Target, the Hpt domain-containing protein from Polaromonas: MSRSRLELLQFMEAQRADYRRTLPEKMTQIEALWHDAQQAGEAPDKLGALERLAHSLHGTAGTYGFRDLSHAGHALELAVRALMDAGAAPTGAQQLQITQAINAVRLSLPSQSPLTLP

Starting antibody Fv, with heavy and light chains each numbered sequentially: VH: QVQLVQSGGGVVQPRRSLRLSCAASGFTFSKYGMHWVRQAPGKGLEWVAVISYDGSKKYYADSVKGRFTVSRDNSKNTLYLQMNSLRAEDTSVYYCARDLFPTRPFITFFEILATWGQGTLVTVSS VL: QPVLTQPPSASGSPGQRVTISCSGSSSNFGARLVNWYQQLPGTAPKLLIYSNKKRPSGVPDRFSGSKSGTSASLAISGLQSEDEAVYYCAALQASDTLNYVFGGGTKLTVL

Backbone model:
């Protein structure tokens, strides 16, 4: 492998590592935005922020090669957008779809390890 | 050691009721979602129900909806399945199972059945 | 509700690599996370793989999972006689309600 190709690979791995370190805070933001969106008078702003964060996650995770995370981000983006487009309080089904999508994002985080099983 | 110990199975006539118990130990029961899964003799696994860590959310498979009720008593570390209007097709080994991860703030559902009980046979027979 | 389709059986000789497929019938299967369970004869199921490819502590690294498009796969390398079991894929599905769906199971025979 040439020196230039080795340097590129090392740069890409450093970029992935930096990106990976941003993900715990993004996950916390996703969970908080969804919680806040269910409070009276906050839903439009919070859903908008959640949709934008999910959209960004879909794109950036895809760019850095975190495919499962990118797919989960996209599913969340679509579920939130569908709720926003309906223009009404979420139904039980919509709440469930968004909760499942948020859990899929969390479970797709690349540096998450399982707790030791019994 | 994390354990789920089941009881309450047996032979019961159709249209009767039965209550299954699943006693938890070795972990903080009130932090975890819990599932029921069944397996008819010689058949595959069928998910039955889930209950959130605090009991506030409950979901059921279509095959049992309206007949079965999942519940929990966090003070006794015990999960329950109340099975009403039993049918022959409900004959199965019933397993309780715990989610892999404890509940996180604002998000209560996990879908990964990590610890399983030993199973309890329910036979619905005339 | 979505169906998860598995071959009913699979086989391999000791030391070989075997794969077991799991395909979803729903259009959004690509966004679903797939878990795999092993059920040895006469025992409760055991979590083998979660979230497509993650291995819990205590599961040997010769078990691996992957997911692509509409299909998930469990691979078992270095096949051993103790691997003879039924393997189930499963996924959580939310639509108008929440369902946890198991595939029909694949009985693995070690020759």
């Amino acid at each position: 492998m040439s020196r230039s190709r080795l340097e590129l690979l090392q740069f890409m791995e450093a970029q992935r590592a930096d990106y990976r370190r941003t993900l715990p805070e993004k996950m916390t933001q996703i969970e908080a935005l969804w919680h806040d969106a269910q409070q009276a008078g906050e839903a439009p702003d919070k859903l908008g922020a959640l949709e934008r964060l999910a959209h960004s996650l879909h794109g950036t995770a895809g760019t850095y090669g975190f495919r499962d995370l990118s797919h989960a981000g996209h599913a969340l983006e679509l579920a939130v957008r569908a709720l926003m487009d309906a223009g009404a309080a979420p139904t039980g089904a919509q709440q469930l779809q968004i909760t499942q999508a948020i859990n899929a994002v969390r479970l797709s985080l690349p540096s998450q390890s399982p707790l030791t099983l019994p | 050691q994390v354990q789920l110990v089941q009881s309450g199975g047996g032979v019961v006539q159709p249209r009767r009721s039965l209550r299954l118990s699943c006693a938890a130990s070795g972990f903080t029961f009130s932090k975890y979602g819990m599932h029921w899964v069944r397996q008819a003799p010689g058949k595959g696994l069928e998910w039955v129900a889930v209950i959130s860590y605090d009991g506030s959310k409950k979901y059921y498979a279509d095959s049992v909806k309206g007949r079965f009720t999942v519940s929990r008593d966090n003070s006794k570390n015990t999960l329950y399945l109340q099975m009403n209007s039993l049918r022959a097709e409900d004959t199965s080994v019933y397993y309780c199972a715990r989610d892999l991860f404890p509940t996180r703030p604002f998000i209560t559902f996990f879908e990964i059945l990590a610890t399983w009980g030993q199973g309890t046979l329910v036979t619905v027979s005339s | 509700q979505p169906v998860l389709t598995q071959p009913p059986s699979a086989s391999g000789s000791p030391g070989q690599r075997v794969t077991i497929s799991c395909s979803g019938s729903s259009s959004n299967f690509g966004a679903r996370l797939v878990n795999w369970y092993q059920q040895l004869p006469g025992t409760a199921p055991k979590l083998l793989i979660y979230s497509n490819k993650k291995r819990p502590s205590g599961v040997p690294d010769r078990f691996s999972g992957s997911k692509s498009g509409t299909s998930a796969s469990l691979a078992i390398s270095g096949l051993q006689s103790e691997d003879e079991a039924v393997y189930y894929c499963a996924a959580l599905q939310a639509s108008d309600t929440l369902n946890y769906v198991f595939g029909g199971g694949t009985k693995l025979t070690v020759l």

All structures and binding changes here are computed predictions, not laboratory measurements.

## Heavy Phe106 to Gly

The starting design is the first template, and its heavy Phe106, in CDR-H3, rests against target Ala32 and His35. Here is what Gly does to this binder: it sharply lowers predicted affinity. The mutant has no reliable pose, perhaps because glycine both removes the side chain and loosens the loop.

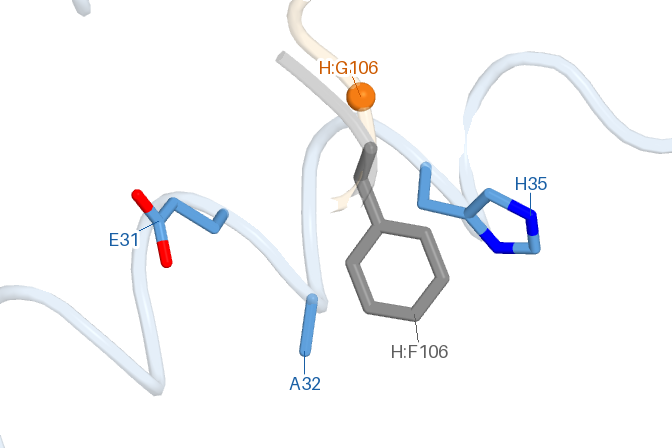
Heavy Phe106 (gray) to Gly (orange), with target Glu31, Ala32 and His35 in blue. These views use one predicted model apiece and draw its polar contacts as dashes; a bond that most other predictions lack is treated as absent in the text.

## Heavy Arg104 to Lys

Heavy Arg104, in CDR-H3, forms a salt bridge with target Glu31 and lies against the like-charged target Arg106. The prediction for Lys is essentially unaltered binding. Lysine keeps these contacts, although the pose shifts and some contacts elsewhere are lost. Either positive side chain seems to serve, and the template keeps Arg.

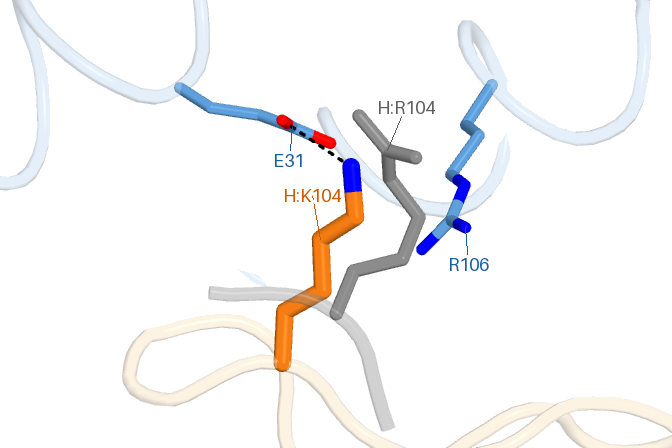
Heavy Arg104 to Lys, with target Glu31 and Arg106.

## Light Ala94 to Ser

Light Ala94, in CDR-L3, touches target Leu96 and Gln100, and its backbone hydrogen-bonds to the latter. With Ser, predicted binding deteriorates steeply versus the template. The mutant cannot be placed with confidence; a hydroxyl may be costly to bury beside the target's leucine.

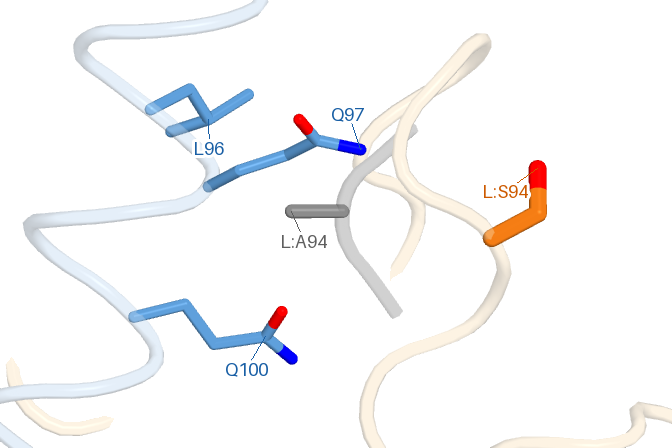
Light Ala94 to Ser, laid onto the template's pose, with target Leu96, Gln97 and Gln100.

## Light Leu33 to His

Light Leu33, in CDR-L1, covers target Ala104 and Leu107. Substituting His greatly lowers predicted affinity. No dependable pose emerges, and the polar imidazole is probably a poor partner for these aliphatic side chains.

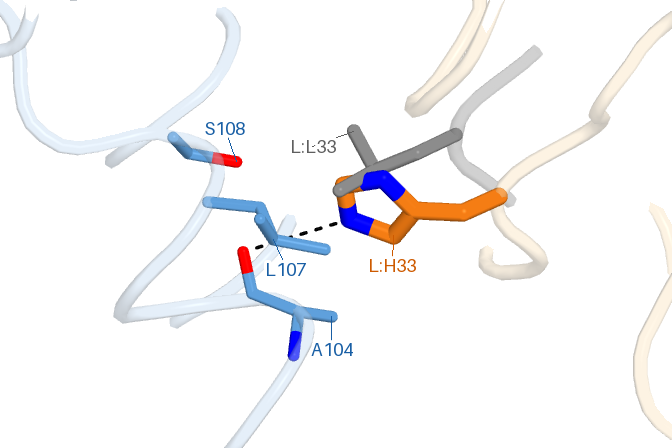
Light Leu33 to His, with target Ala104, Leu107 and Ser108.

## Heavy Ile107 to Val

Heavy Ile107, in CDR-H3, sits against target Glu31 and Ile102. The prediction for Val is probably impaired binding. Valine meets target Asn103 instead, which suggests that the shorter side chain cannot reach isoleucine's partners.

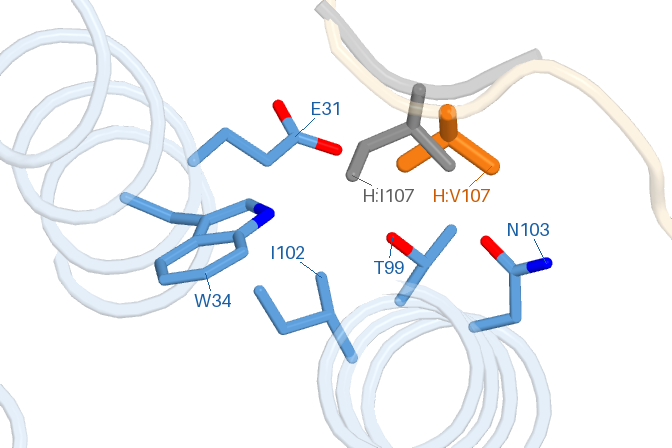
Heavy Ile107 to Val, with target Glu31, Trp34, Thr99, Ile102 and Asn103.

## Heavy Ile112 to Leu

Heavy Ile112, in CDR-H3, contacts target Leu107. With Leu, modelled binding deteriorates versus the template, and the pose becomes uncertain. Since the isomers share size and hydrophobicity, isoleucine's branching near the backbone may be what suits this site.

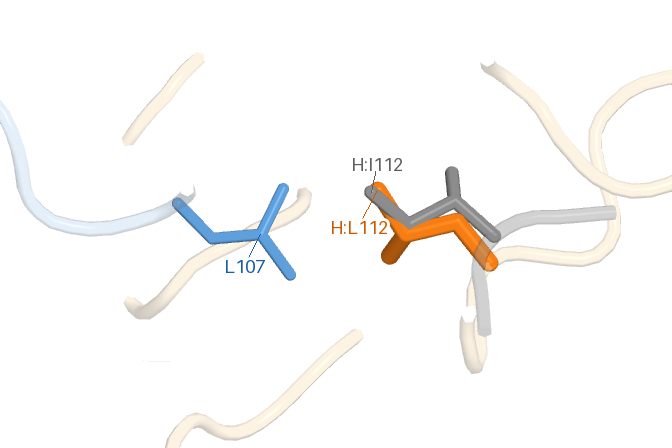
Heavy Ile112 to Leu, with target Leu107.

## Light Ala94 to Leu

Light Ala94 offers only a methyl side chain to target Leu96 and Gln100. Here is what Leu does: it raises predicted affinity, and this mutant becomes the template.

Leucine touches both residues and target Gln97, which also gains a hydrogen bond from the backbone of light Ser95. Broader nonpolar contact plausibly outweighs the losses: the backbone hydrogen bonds from light positions 92 and 94 to target Gln100, and some CDR-H3 packing against target Glu31 and Ala32.

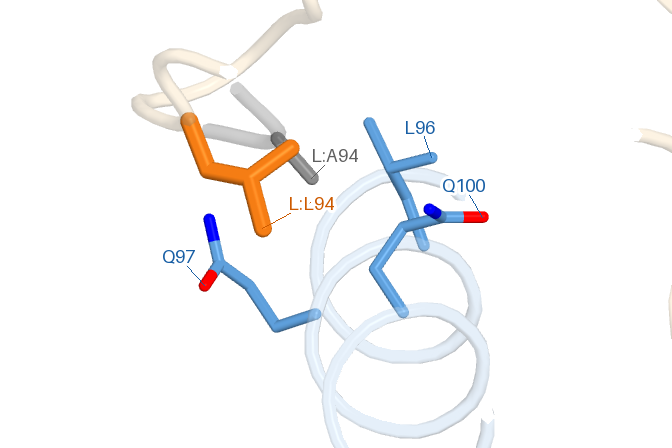
Light Ala94 to Leu, with target Leu96, Gln97 and Gln100.

## Heavy Leu100 to Gly

Heavy Leu100, in CDR-H3, makes no consistent contact with the target. The prediction for Gly is improved binding, so it joins light Leu94 in the template.

Glycine only grazes target Leu115. Farther along the loop, however, heavy Phe106 gains a backbone hydrogen bond to target Trp34 and contact with target Gln38, while heavy Ile107 regains target Glu31. The benefit is probably indirect, with less bulk or a freer backbone letting the loop settle.

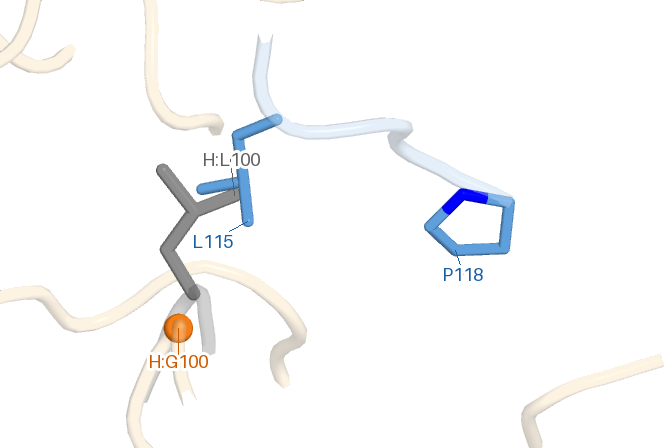
Heavy Leu100 to Gly, with target Leu115 and Pro118.

## Light Ser51 to Asp

Light Ser51, in CDR-L2, lies against target Leu107. With Asp, predicted binding falls far below the template's. There is no trustworthy pose, and a likely cause is the cost of stripping water from a carboxylate beside leucine.

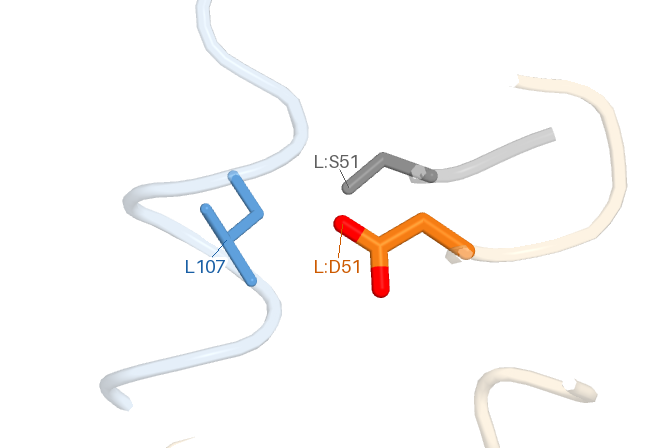
Light Ser51 to Asp, with target Leu107.

## Light Leu94 to Val

In the current template, light Leu94 rests on target Leu96 and Gln100. Substituting Val leaves predicted affinity about unchanged. Valine touches both, plus target Gln97, though CDR-H3 loses contacts with target Trp34 and Gln38. Either branched nonpolar residue appears adequate, and Leu stays.

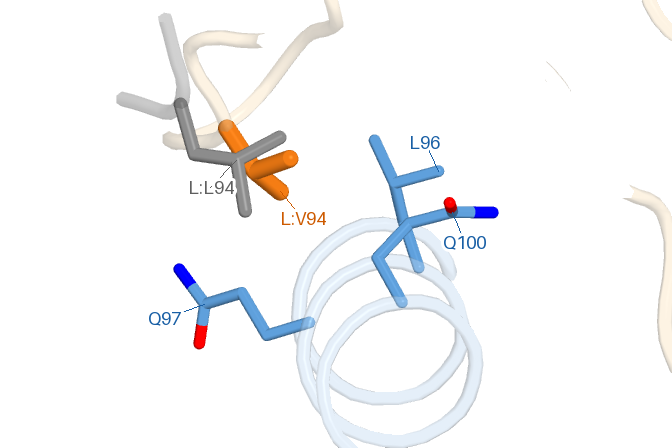
Light Leu94 to Val, with target Leu96, Gln97 and Gln100.

## Heavy Tyr59 to Phe

Heavy Tyr59, in CDR-H2, leans on target Leu96. The prediction for Phe is much the same binding. The ring keeps that contact while CDR-H3 trades some of its own, so the hydroxyl looks dispensable. The template retains Tyr.

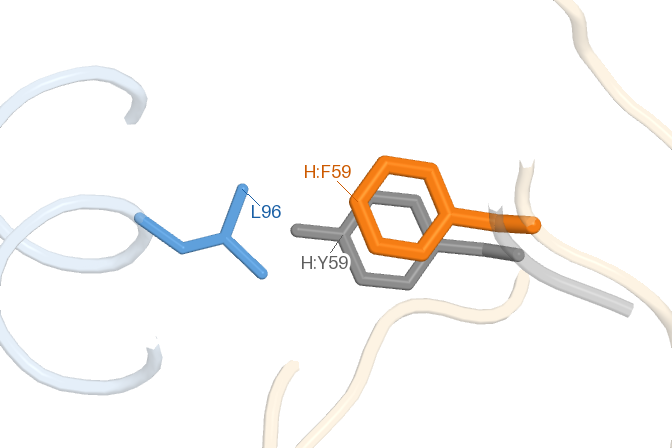
Heavy Tyr59 to Phe, with target Leu96.

## Light Asn52 to His

Light Asn52, in CDR-L2, hydrogen-bonds to target Asp68. With His, computed binding deteriorates versus the template. Histidine merely brushes the aspartate, and CDR-H3 loses contacts with target Trp34 and Gln38. The ring probably cannot place a donor where the smaller amide does.

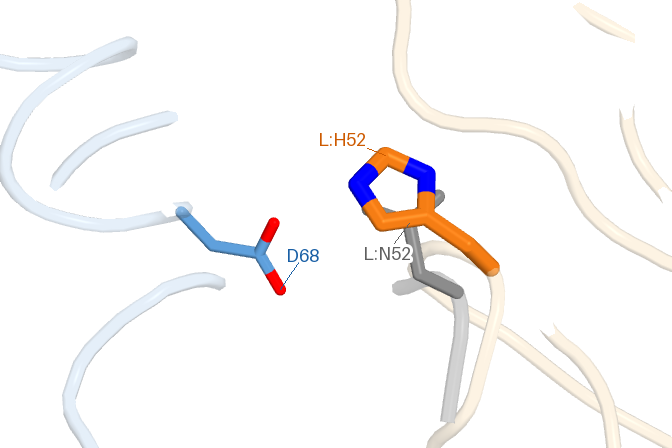
Light Asn52 to His, with target Asp68.

## Light Leu33 to Phe

Light Leu33 makes aliphatic contacts with target Ala104 and Leu107. Substituting Phe lowers predicted affinity. The ring keeps both and reaches target Asp68, but heavy Glu111 loses its contact with target Leu107. Together with the His mutant at this position, this suggests a site shaped for leucine rather than a flat ring.

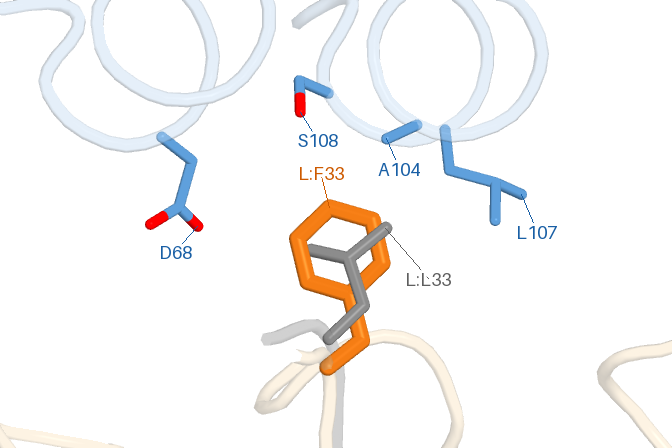
Light Leu33 to Phe, with target Asp68, Ala104, Leu107 and Ser108.

## Heavy Ile112 to Gln

Heavy Ile112 is among the side chains surrounding target Leu107. The prediction for Gln is impaired binding. Glutamine scarcely reaches that leucine, and CDR-H3 contacts with target Trp34 and Gln38 drop away. As Leu also does worse here, shape probably matters alongside hydrophobicity.

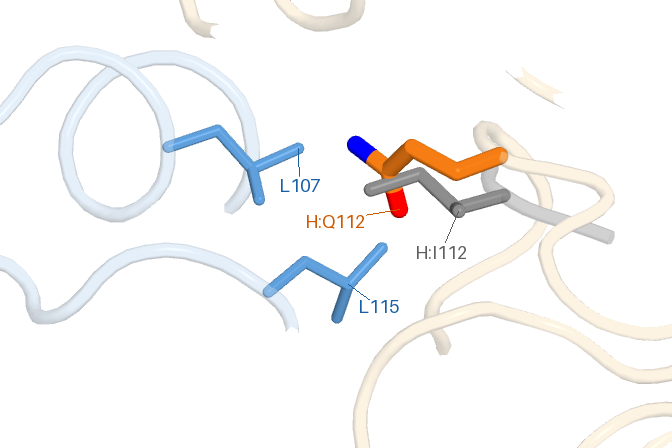
Heavy Ile112 to Gln, with target Leu107 and Leu115.

## Heavy Phe106 to Gln

Heavy Phe106 now lies against target His35 and Gln38, with its backbone hydrogen-bonded to target Trp34. With Gln, predicted binding holds about steady, and the template keeps Phe. Glutamine touches target Trp34 and His35 and hydrogen-bonds to target Gln38, while nearby contacts rearrange. Set beside the Gly mutant, this suggests that the position needs a substantial side chain, though not necessarily an aromatic one.

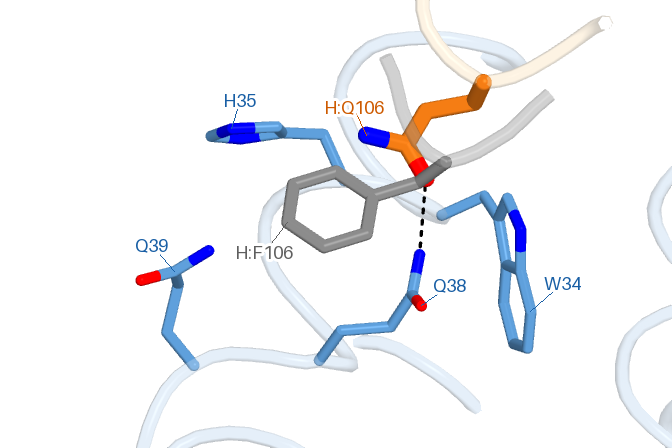
Heavy Phe106 to Gln, with target Trp34, His35, Gln38 and Gln39.

## Heavy Glu111 to His

Heavy Glu111, in CDR-H3, presses against target Leu107. Here is what His does: it lowers predicted affinity severely. Histidine makes no lasting target contact, and the loop gains contacts at target Asn103 while losing others at target Glu31, Trp34 and Gln38. Glutamate may support the loop's shape, but the contacts do not show whether its charge matters.

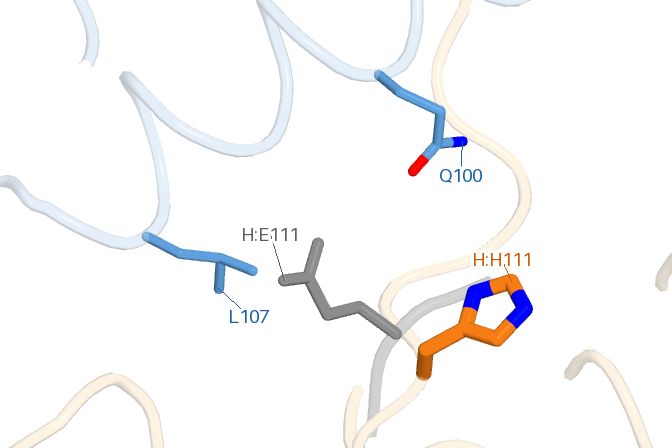
Heavy Glu111 to His, with target Gln100 and Leu107.

## Light Ser57 to Leu

Light Ser57, in CDR-L2, shares a backbone-to-backbone hydrogen bond with target Leu115. The prediction for Leu is roughly unaltered binding, so Ser stays. The bond persists and leucine adds contact with target Thr116, while CDR-H3 loses contacts at target Trp34 and Gln38. A main-chain interaction plausibly explains the tolerance.

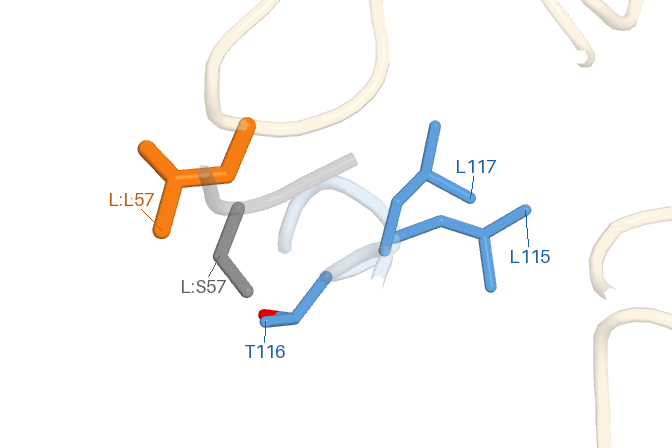
Light Ser57 to Leu, with target Leu115, Thr116 and Leu117.

## The resulting design and the target's preferences

The best design carries light Ala94 to Leu and heavy Leu100 to Gly. Its predicted binding is far better than the starting design's, and its interface is modelled with confidence.

Final sequence: VH: QVQLVQSGGGVVQPRRSLRLSCAASGFTFSKYGMHWVRQAPGKGLEWVAVISYDGSKKYYADSVKGRFTVSRDNSKNTLYLQMNSLRAEDTSVYYCARDGFPTRPFITFFEILATWGQGTLVTVSS VL: QPVLTQPPSASGSPGQRVTISCSGSSSNFGARLVNWYQQLPGTAPKLLIYSNKKRPSGVPDRFSGSKSGTSASLAISGLQSEDEAVYYCAALQLSDTLNYVFGGGTKLTVL

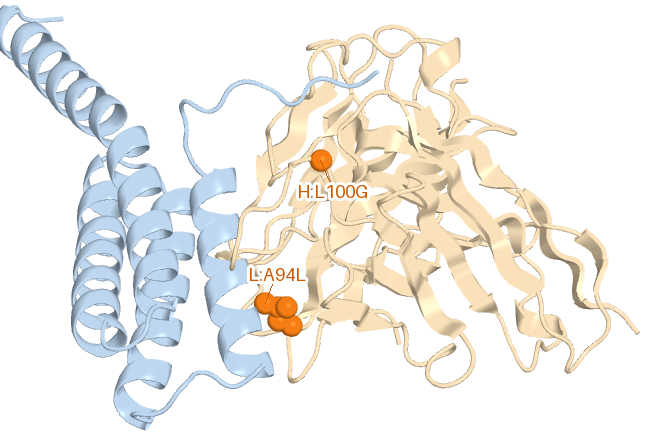
The final complex, with the target pale blue, the binder pale orange, and the substitutions light Ala94 to Leu and heavy Leu100 to Gly as orange spheres.

The predictions favor a closely fitted enclosure around target Leu107, formed by heavy Phe101, Phe109, Glu111 and Ile112 with light Leu33 and Ser51. Every substitution tried in this group weakens predicted binding. That argues for keeping heavy Glu111 and Ile112, and for avoiding rings at light 33 and a negative charge at light 51.

Near target Leu96 and Gln100, the predictions favor Leu or Val at light 94 and strongly disfavor Ser, while either Tyr or Phe serves at heavy 59. At target Asp68, they prefer the amide of light Asn52 to His. Light 57 meets the target's tail through its backbone and accepts Ser or Leu.

Along the target helix from Glu31 to Gln38, the favored CDR-H3 has Arg or Lys at heavy 104, a sizeable residue such as Phe or Gln at heavy 106, and probably Ile at heavy 107. Glycine is favored at heavy 100, where the original side chain has no steady partner on the target, but is best avoided at heavy 106, where the side chain is part of the interface.